Biochemist: The target is a GntR family transcriptional regulator from Oxalobacteraceae.

Target sequence: MEMTVDVAGVEPVYEQIVRQVRQGVLQGALRDGMPIPTIRQLAHDLDLNPNTVAKAYKILETDRVILTAGKKGTFINRDALAHIHTLNRQQAAYAMASLVGSLRERGLSETDIGAAFAAAVAKPEQQGEKDD

Starting minibinder sequence: SRSPEEEKVREQFAKQLESLYEKLEKKLKEIKESGKPATPKEIRELNTLLMAYFLYLVMFEALFPPESPEEEEEKEKFQRRFEELEEEIDRLY

This is the structural model for those sequences.
């Protein structure tokens, strides 16, 4: 597992670890049942306090991205990819609910909010064709 | 009750939900009929479409609460379809 951290950056290191593990699963580099470094090994490899890595691994385990099997080691959970997609959808839904509430408070109508959402979704993806 | 302009936007959302469902079902059927495991590219495409469906559904529910039993059935149909699609995609992993 290739991983780098920026201890001087704005993003907390444990969040950088969580993000990189999730990205590895999403991209197919970290597969179902694949072993990953233990907390101690990763902390040693990255020159980090083990508590920082433990915090990241606890988040990943709570989200069912990894499974800690005690002395047998630490592994990518068999359902990790499905759980990451579900978490991403839940996070998107929460952000959308918050935004809708904010726009209503500013006086936008349901029609204005709906039109704004539709316009935002219609923007091309990085690989998509342009509408122009 | 809704204005004509609001109803037009609501119907556009419902049509988009129908369109995304048809795309998802077509792709799932093609994968099943191939007899091969889904490729990583196919799984990414399905999850991109499922995210779009889900966000349209979340917004549909937030912006256009049902005003009749018929609209309640329509909402429940879209919700049930999401759950079915999620389960089918989960089986491809």
């Amino acid at each position: 597992m290739e991983m780098t951290v920026d201890v001087a950056g704005v993003e907390p290191v444990y969040e950088q670890i969580v993000r990189q593990v999730r990205q590895g699963v999403l991209q197919g580099a970290l597969r179902d049942g694949m072993p990953i470094p233990t907390i101690r090994q990763l902390a040693h490899d990255l020159d980090l306090n083990p508590n920082t890595v433990a915090k990241a691994y606890k988040i990943l385990e709570t989200d069912r991205v990894i499974l800690t099997a005690g002395k047998k080691g630490t592994f990518i959970n068999r359902d990790a990819l499905a759980h990451i997609h579900t978490l991403n959808r839940q996070q998107a839904a929460y952000a959308m609910a918050s935004l809708v509430g904010s726009l209503r408070e500013r006086g936008l109508s349901e029609t204005d909010i709906g039109a704004a959402f539709a316009a935002a979704v219609a923007k091309p993806e990085q690989q998509g064709e342009k509408d122009d | 009750s809704r204005s004509p302009e609001e109803e037009k936007v609501r119907e556009q959302f419902a049509k988009q939900l129908e369109s995304l469902y048809e795309k998802l079902e077509k792709k799932l059927k093609e994968i099943k009929e191939s007899g091969k495991p889904a490729t990583p590219k196919e799984i990414r495409e399905l999850n991109t479409l499922l995210m779009a469906y889900f966000l349209y559904l979340v917004m549909f529910e937030a912006l256009f609460p049902p005003e009749s039993p018929e609209e309640e059935e329509e909402k429940e149909k879209f919700q049930r379809r999401f759950e079915e699609l999620e389960e089918e995609i989960d089986r491809l992993y």

Structural biologist: All structures and binding effects here are computed, and would need experiments to confirm them.

Biochemist: Binder F13, in helix 1, rests on target G114 and F117. In helix 2, F54 contacts target R89 and A93, and A62 makes a backbone hydrogen bond to target R104. Do F13M, F54L and A62Y improve binding?

Structural biologist: No, predicted binding is worse, so the starting design remains the parent sequence. Y62 adds target V100 and L54 keeps the same partners, but M13 loses target F117. Removing two aromatic rings may cost more than the tyrosine adds.

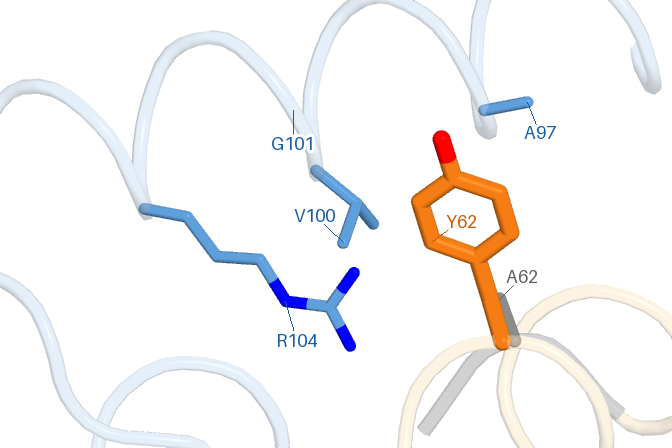
A62Y beside target V100 and R104, with the old side chain gray, the new one orange and target residues blue. The close-ups each come from a single predicted structure, whose polar contacts are dashed; the description keeps to bonds found in a majority of the models.

Biochemist: Say we introduce F13W, M59L and L63I. Like F13, M59 touches target F117, along with M96 and V100; L63, further along helix 2, meets target E110 and I113. Gain, loss or no real change?

Structural biologist: A large predicted loss. The candidate has no reliable bound position, so its contacts are unknown. Every replacement is hydrophobic, which suggests that shape matters on this patch.

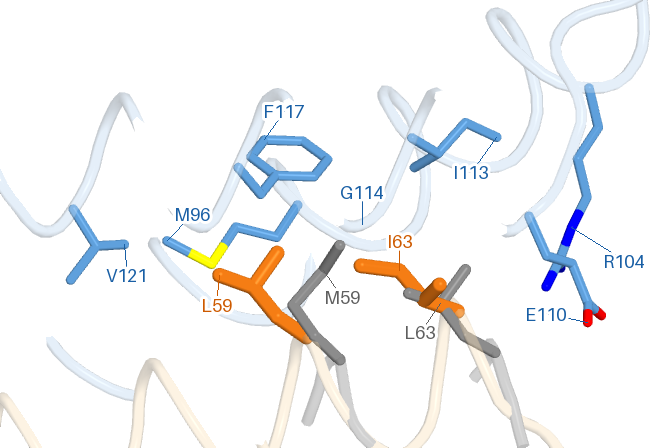
L63I and M59L near target M96, E110, I113 and F117.

Biochemist: Do N47Q, Y56K, D90E and Y93A reduce binding? In helix 2, N47 contacts target H85, and Y56 target F117 and V121. D90 in helix 3 grazes target A82, while the terminal Y93 covers target L81 and A82.

Structural biologist: Yes, predicted binding falls sharply, and no dependable complex emerges. Losing both tyrosines and putting a charge against hydrophobic residues are plausible causes.

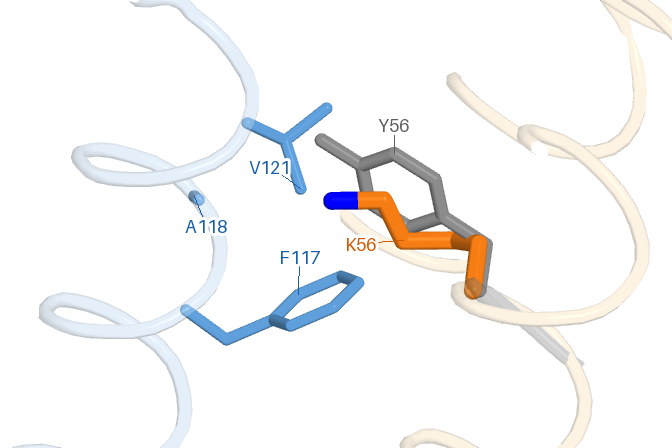
Y56K overlaid on the parent's pose, near target F117, A118 and V121.

Biochemist: Predict how N47Q, F54E, L55T and F82Q affect complex formation. N47 lies against target H85, and L55 against target A92 and F117. Both F54 and helix 3's F82 contact target R89.

Structural biologist: It is predicted to be strongly disfavoured. Target R89 gains a hydrogen bond from Q47 and a salt bridge from E54, and T55 touches target M96 and F117. But E54 loses target A93, and Q82 disengages. The polar bonds apparently cannot replace the lost hydrophobic packing.

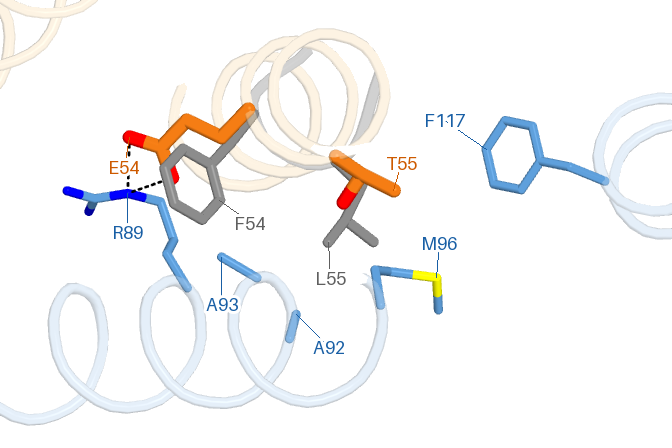
L55T and F54E near target R89, A93, M96 and F117.

Biochemist: Do E6D, P40H, A62L and F64W make a better or worse binder? E6 in helix 1 skims target E110 and T111, and A62 has its backbone bond to target R104. Neither P40 in helix 2 nor F64 in a loop has a steady partner.

Structural biologist: A better one, by prediction, and it becomes the parent sequence. D6 hydrogen-bonds to target T111, H40 meets target G28, and W64 brushes target E110 and G114. L62 keeps the backbone bond and adds target A97 and V100, plausibly filling hydrophobic space that alanine leaves open. No single mutation can take the credit.

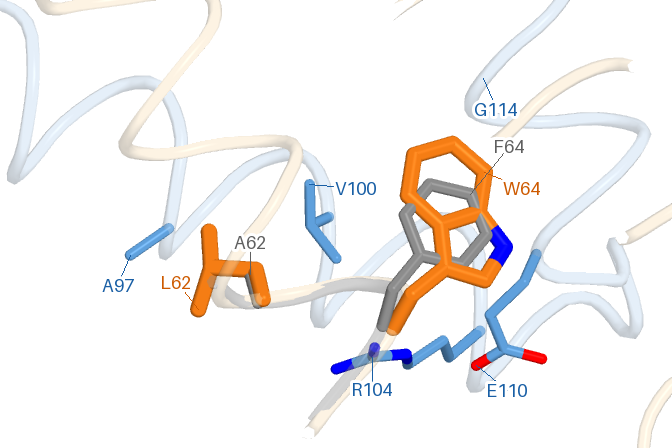
A62L and F64W near target A97, V100, R104 and E110.

Biochemist: Do N47H, F54A, Y56F and W64F improve on that? N47 now engages target H85 and R89, F54 target R89 and A93, and Y56 target F117 and V121. W64 has only its glancing contacts.

Structural biologist: No, predicted binding is far worse. H47 and F56 retain those partners, while A54 and F64 have none. The missing ring at binder position 54 is the likeliest cause.

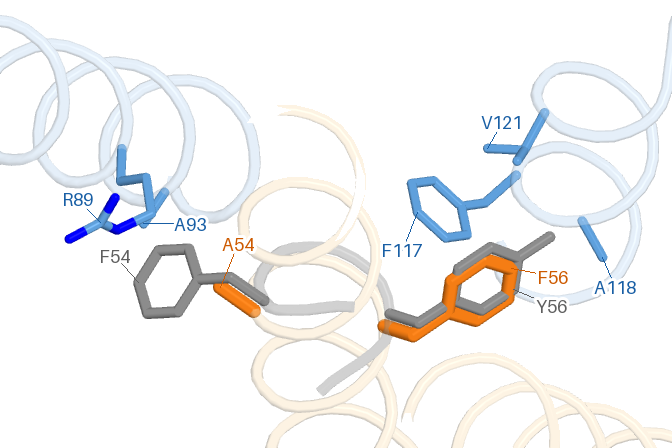
Y56F and F54A near target R89, A93, F117 and V121.

Biochemist: Suppose we make F13D, F54Y, L55E and Y93M. F13 covers target G114 and F117, F54 and L55 span target R89, A92 and A93, and Y93 meets target L81 and A82. Gain, loss or neither?

Structural biologist: A large computed loss, with no trustworthy placement of the binder. Burying two carboxylates where hydrophobic side chains sit is probably costly, since both must shed water.

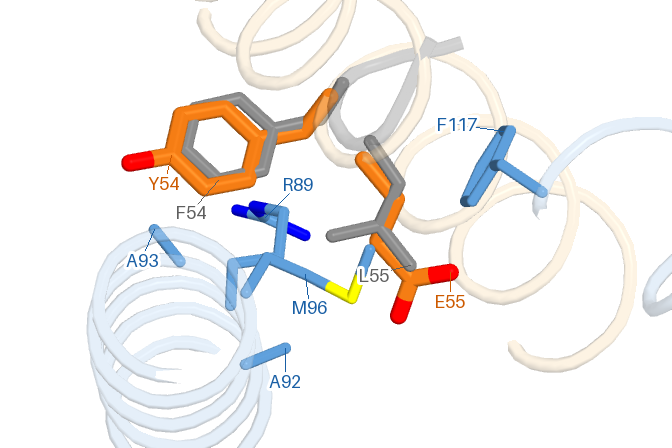
L55E and F54Y overlaid on the parent's pose, near target R89, A92 and A93.

Biochemist: Do F13Y, L55Y and F82P weaken binding? F13 sits on target G114 and F117, L55 on target A92, and F82 on target R89.

Structural biologist: Yes, they are predicted to. Both tyrosines keep those contacts, and Y13 adds a hydrogen bond to the backbone of target G114. However, target R89 loses its packing with binder positions 51 and 82 and its hydrogen bond from N47. Proline may also distort helix 3.

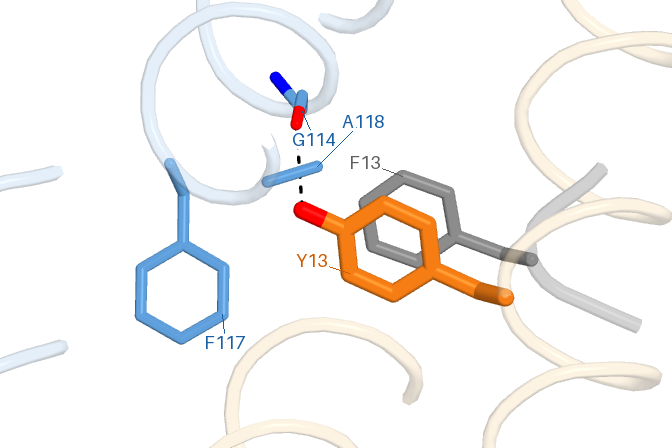
F13Y beside target G114, F117 and A118.

Biochemist: What should V9Q, Y56M and L63K do to complex formation? V9 in helix 1 touches target G114, Y56 target F117 and V121, and L63 target E110 and I113.

Structural biologist: The prediction strongly disfavours it and leaves the binding arrangement unresolved. Lysine could in principle pair with target E110, but this surface seems to need nonpolar cover more.

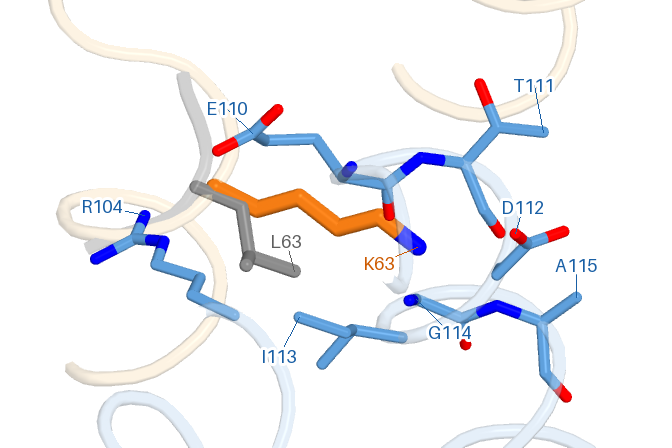
L63K overlaid on the parent's pose, near target E110, I113 and G114.

Biochemist: Better or worse with R44A, Y56F and L62P? R44 in helix 2 grazes target L26 and Q27, Y56 contacts target F117 and V121, and L62 engages target A97, V100 and R104.

Structural biologist: Worse, as modelled. F56 keeps its partners and A44 has none. P62 only brushes target R104, without the backbone bond, and binder M59 loses target V100. Proline probably disturbs this end of helix 2.

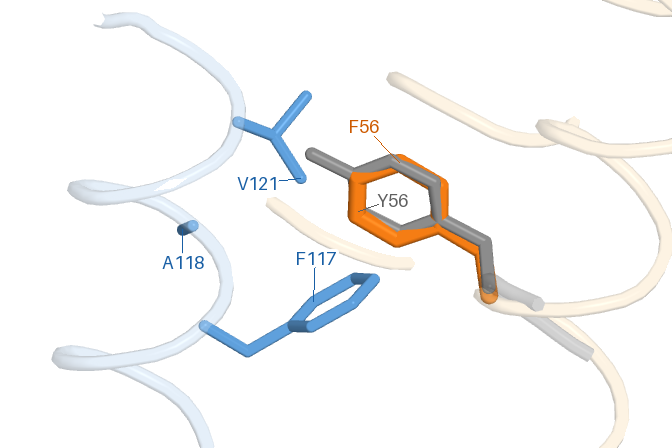
Y56F beside target F117, A118 and V121.

Biochemist: Do R44V, L55A and Y56F strengthen binding? R44 and Y56 start with those same contacts, and L55 rests on target A92.

Structural biologist: No, predicted binding stays about the same, so the parent sequence stands. V44 skims target L26 and H85, A55 meets target M96, and F56 holds target F117 and V121. Neither the leucine's bulk nor the tyrosine's hydroxyl seems essential, though new contacts elsewhere, such as binder H40 with target L81, could compensate.

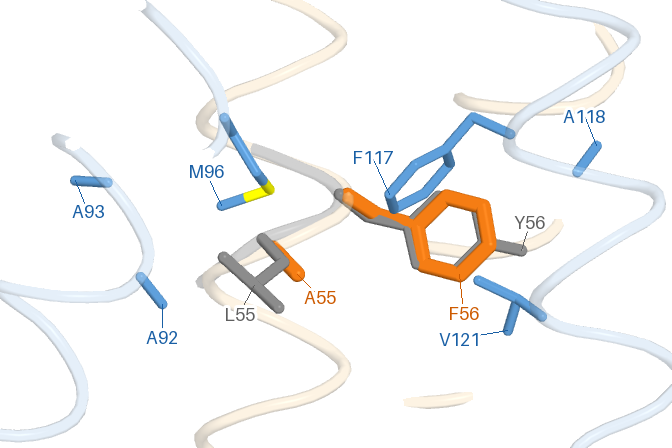
Y56F and L55A near target A92, M96, F117 and V121.

Biochemist: Say we make V9L, R44Q and L63F. V9 contacts target G114, R44 lightly touches target L26 and Q27, and L63 lies on target E110 and I113. Gain, loss or little change?

Structural biologist: A large predicted loss. L9 adds target A115, and Q44 stays marginal. F63 trades target E110 for V100 and G114, while binder L62 loses target A97. The larger side chains may shift a close fit, but the contacts alone don't explain so big a drop.

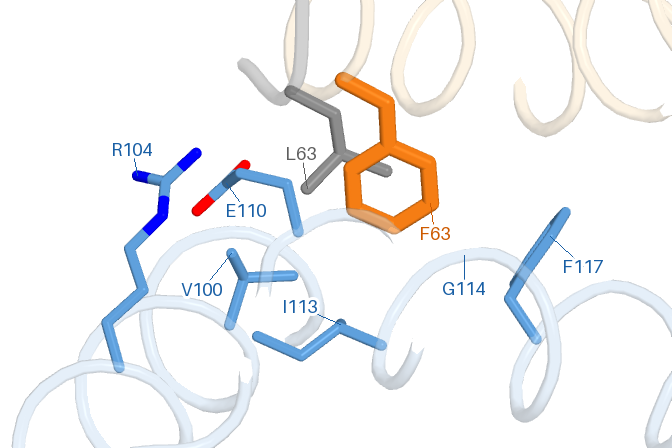
L63F among target V100, E110, I113 and G114.

Biochemist: Do N47H, M51D and E67Q reduce binding? N47 engages target H85 and R89, and M51, a helical turn away, contacts target N88, R89 and A92. E67, in a loop, has no stable target contact.

Structural biologist: No, predicted binding increases, and this candidate becomes the parent sequence. H47 spreads over target L81, A82 and H85. D51 hydrogen-bonds to target H85 and forms a salt bridge with target R89, while Q67 stays uninvolved. An acid may suit this spot because it pairs with the arginine while binder F54 and F82 remain in place, although its effect isn't isolated.

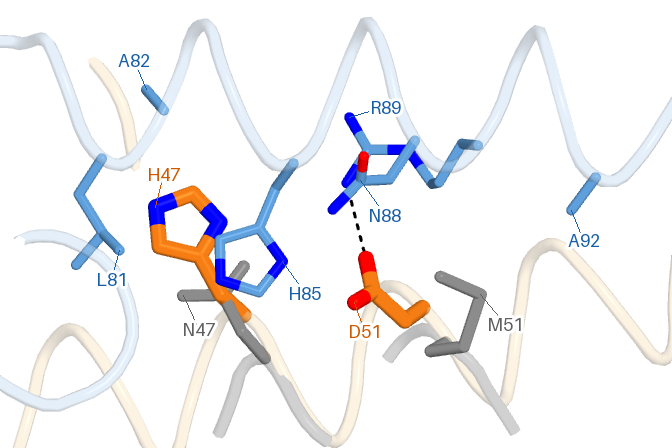
M51D and N47H near target L81, A82, H85 and R89.

Biochemist: Predict complex formation with F13M, F54E and L62Q. The phenylalanines still cover target G114, F117, R89 and A93, and L62 meets target A97 and R104.

Structural biologist: It is predicted to be heavily disfavoured, with no convincing bound structure to inspect. Losing hydrophobic surface at several sites is a likely reason.

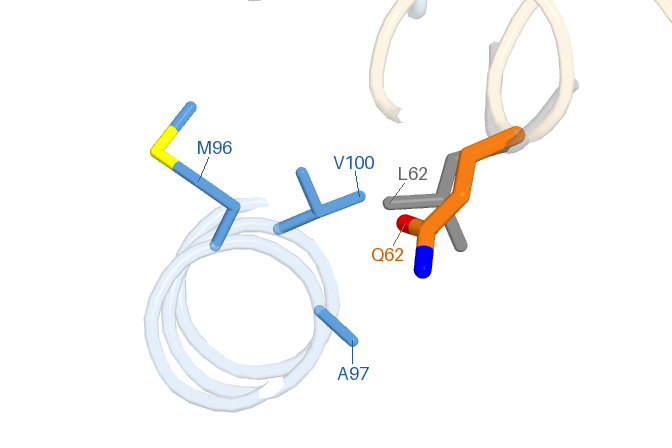
L62Q near target M96, A97 and V100.

Biochemist: Is the binder better or worse with F13M, Y56E, M59F and L63I? The first three original residues converge on target F117, and L63 contacts target E110 and I113.

Structural biologist: Far worse, by prediction. F59 adds target I113 and I63 keeps its partners, but M13 loses steady contact and E56 scarcely reaches target F117. The hydrophobic cluster around that ring appears to loosen.

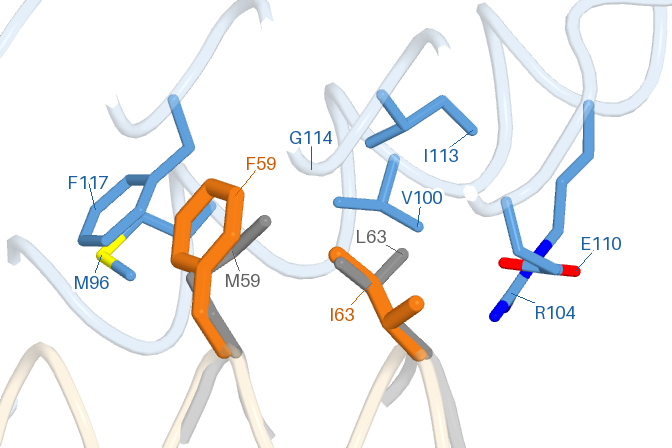
M59F and L63I near target M96, V100, I113 and F117.

Biochemist: Do D6L, F13E and F82N help binding? D6 hydrogen-bonds to target T111 but sits near the like charge of target E110. F13 covers target G114 and F117, and F82 target R89.

Structural biologist: No, computed binding is much weaker. L6 rests on target T111 without the repulsion, but E13 only grazes target G114 and N82 has no lasting contact. Losing both rings probably outweighs any electrostatic relief.

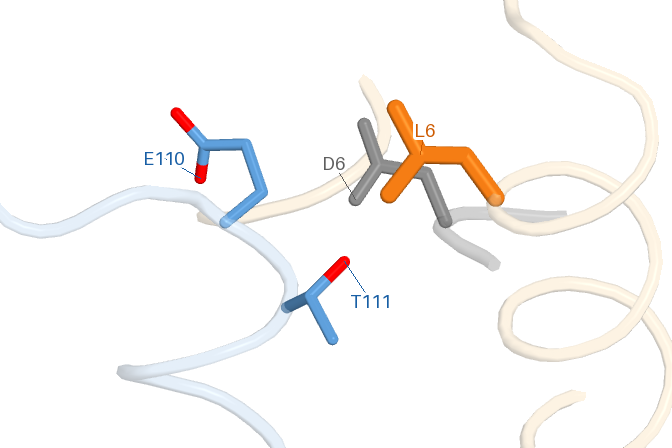
D6L beside target E110 and T111.

Biochemist: Suppose we put I43K, T48K and A52L into helix 2. I43 just reaches target L81, and the other two have no steady partners. Gain, loss or no real change?

Structural biologist: A predicted gain, so all three enter the parent sequence. K43 forms a salt bridge with target D32, L52 settles against target V121, and K48 remains unengaged. The benefit plausibly comes from giving underused positions a complementary charge and a hydrophobic contact.

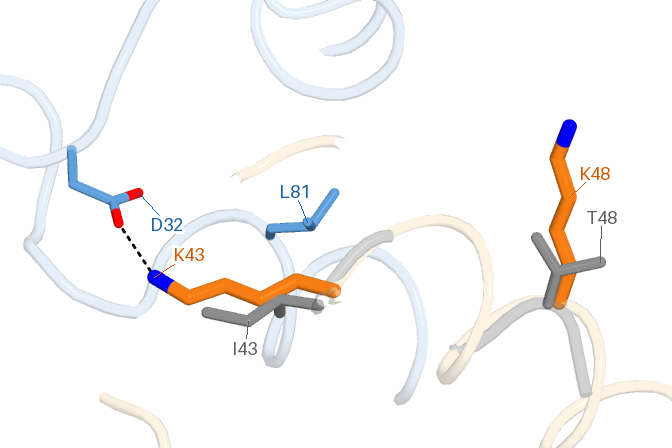
I43K and T48K shown with target D32 and L81.

Biochemist: Do E5L, D51Y and F54R reduce binding? E5 in helix 1 brushes target T111, D51 bonds to target H85 and R89, and F54 lies on target R89 and A93.

Structural biologist: Yes, predicted binding drops steeply, and the binder's placement becomes uncertain. Target R89 would lose an acidic partner and an aromatic neighbour while facing another positive charge, which may explain it.

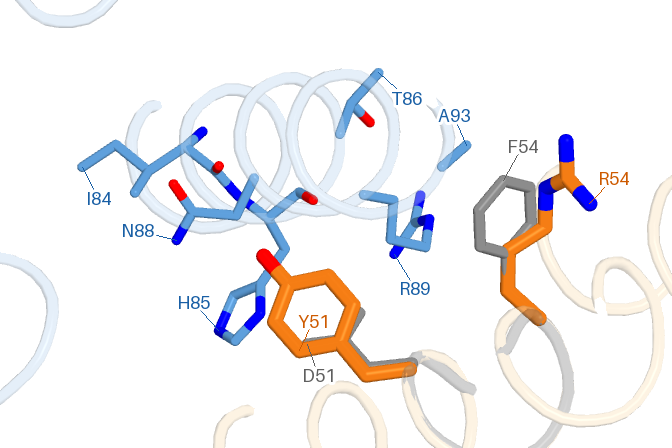
D51Y and F54R overlaid on the parent's pose, near target H85, R89 and A93.

Biochemist: Which candidate is best overall?

Structural biologist: The one carrying E6D, P40H, I43K, N47H, T48K, M51D, A52L, A62L, F64W and E67Q. It is predicted to bind far better than the starting design, with a confidently modelled interface.

Final sequence: SRSPEDEKVREQFAKQLESLYEKLEKKLKEIKESGKPATHKEKRELHKLLDLYFLYLVMFELLWPPQSPEEEEEKEKFQRRFEELEEEIDRLY

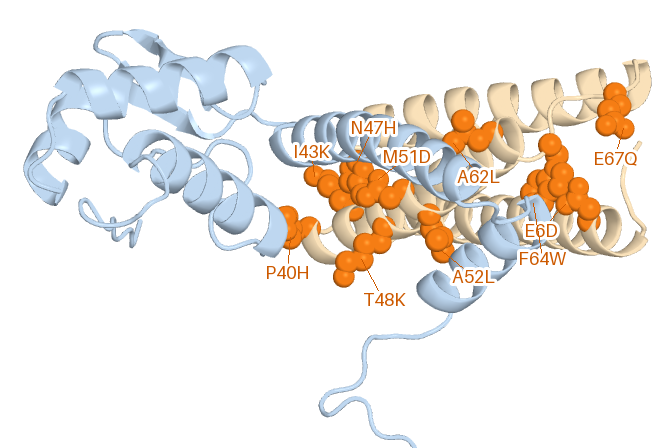
The final complex, with the target pale blue, the binder pale orange and side chains that differ from the start as orange spheres.

Biochemist: So what does this target want from a binder?

Structural biologist: The predictions favour a closely fitted hydrophobic centre. Binder F13, L55, Y56 and M59 surround target F117, with L52, L62 and L63 extending the cover to target V121, A97 and I113. Target R89 appears to want both aromatic packing, from binder F54 and F82, and acidic partners, from binder D51 and E86. Around the edges, the favoured design pairs binder D6 with target T111 and binder K43 with target D32, and lays H47 and Y93 against target L81 and A82.

The mutations come in groups, so individual preferences are inferences. Still, every candidate replacing binder F13, F54, L63 or F82 is predicted to bind worse, even with similar side chains, whereas L55A and Y56F seem tolerated. The predictions argue against charges in the hydrophobic centre, prolines in the contacting helices and positive charge facing target R89. They favour keeping the central rings and adding complementary contacts around them.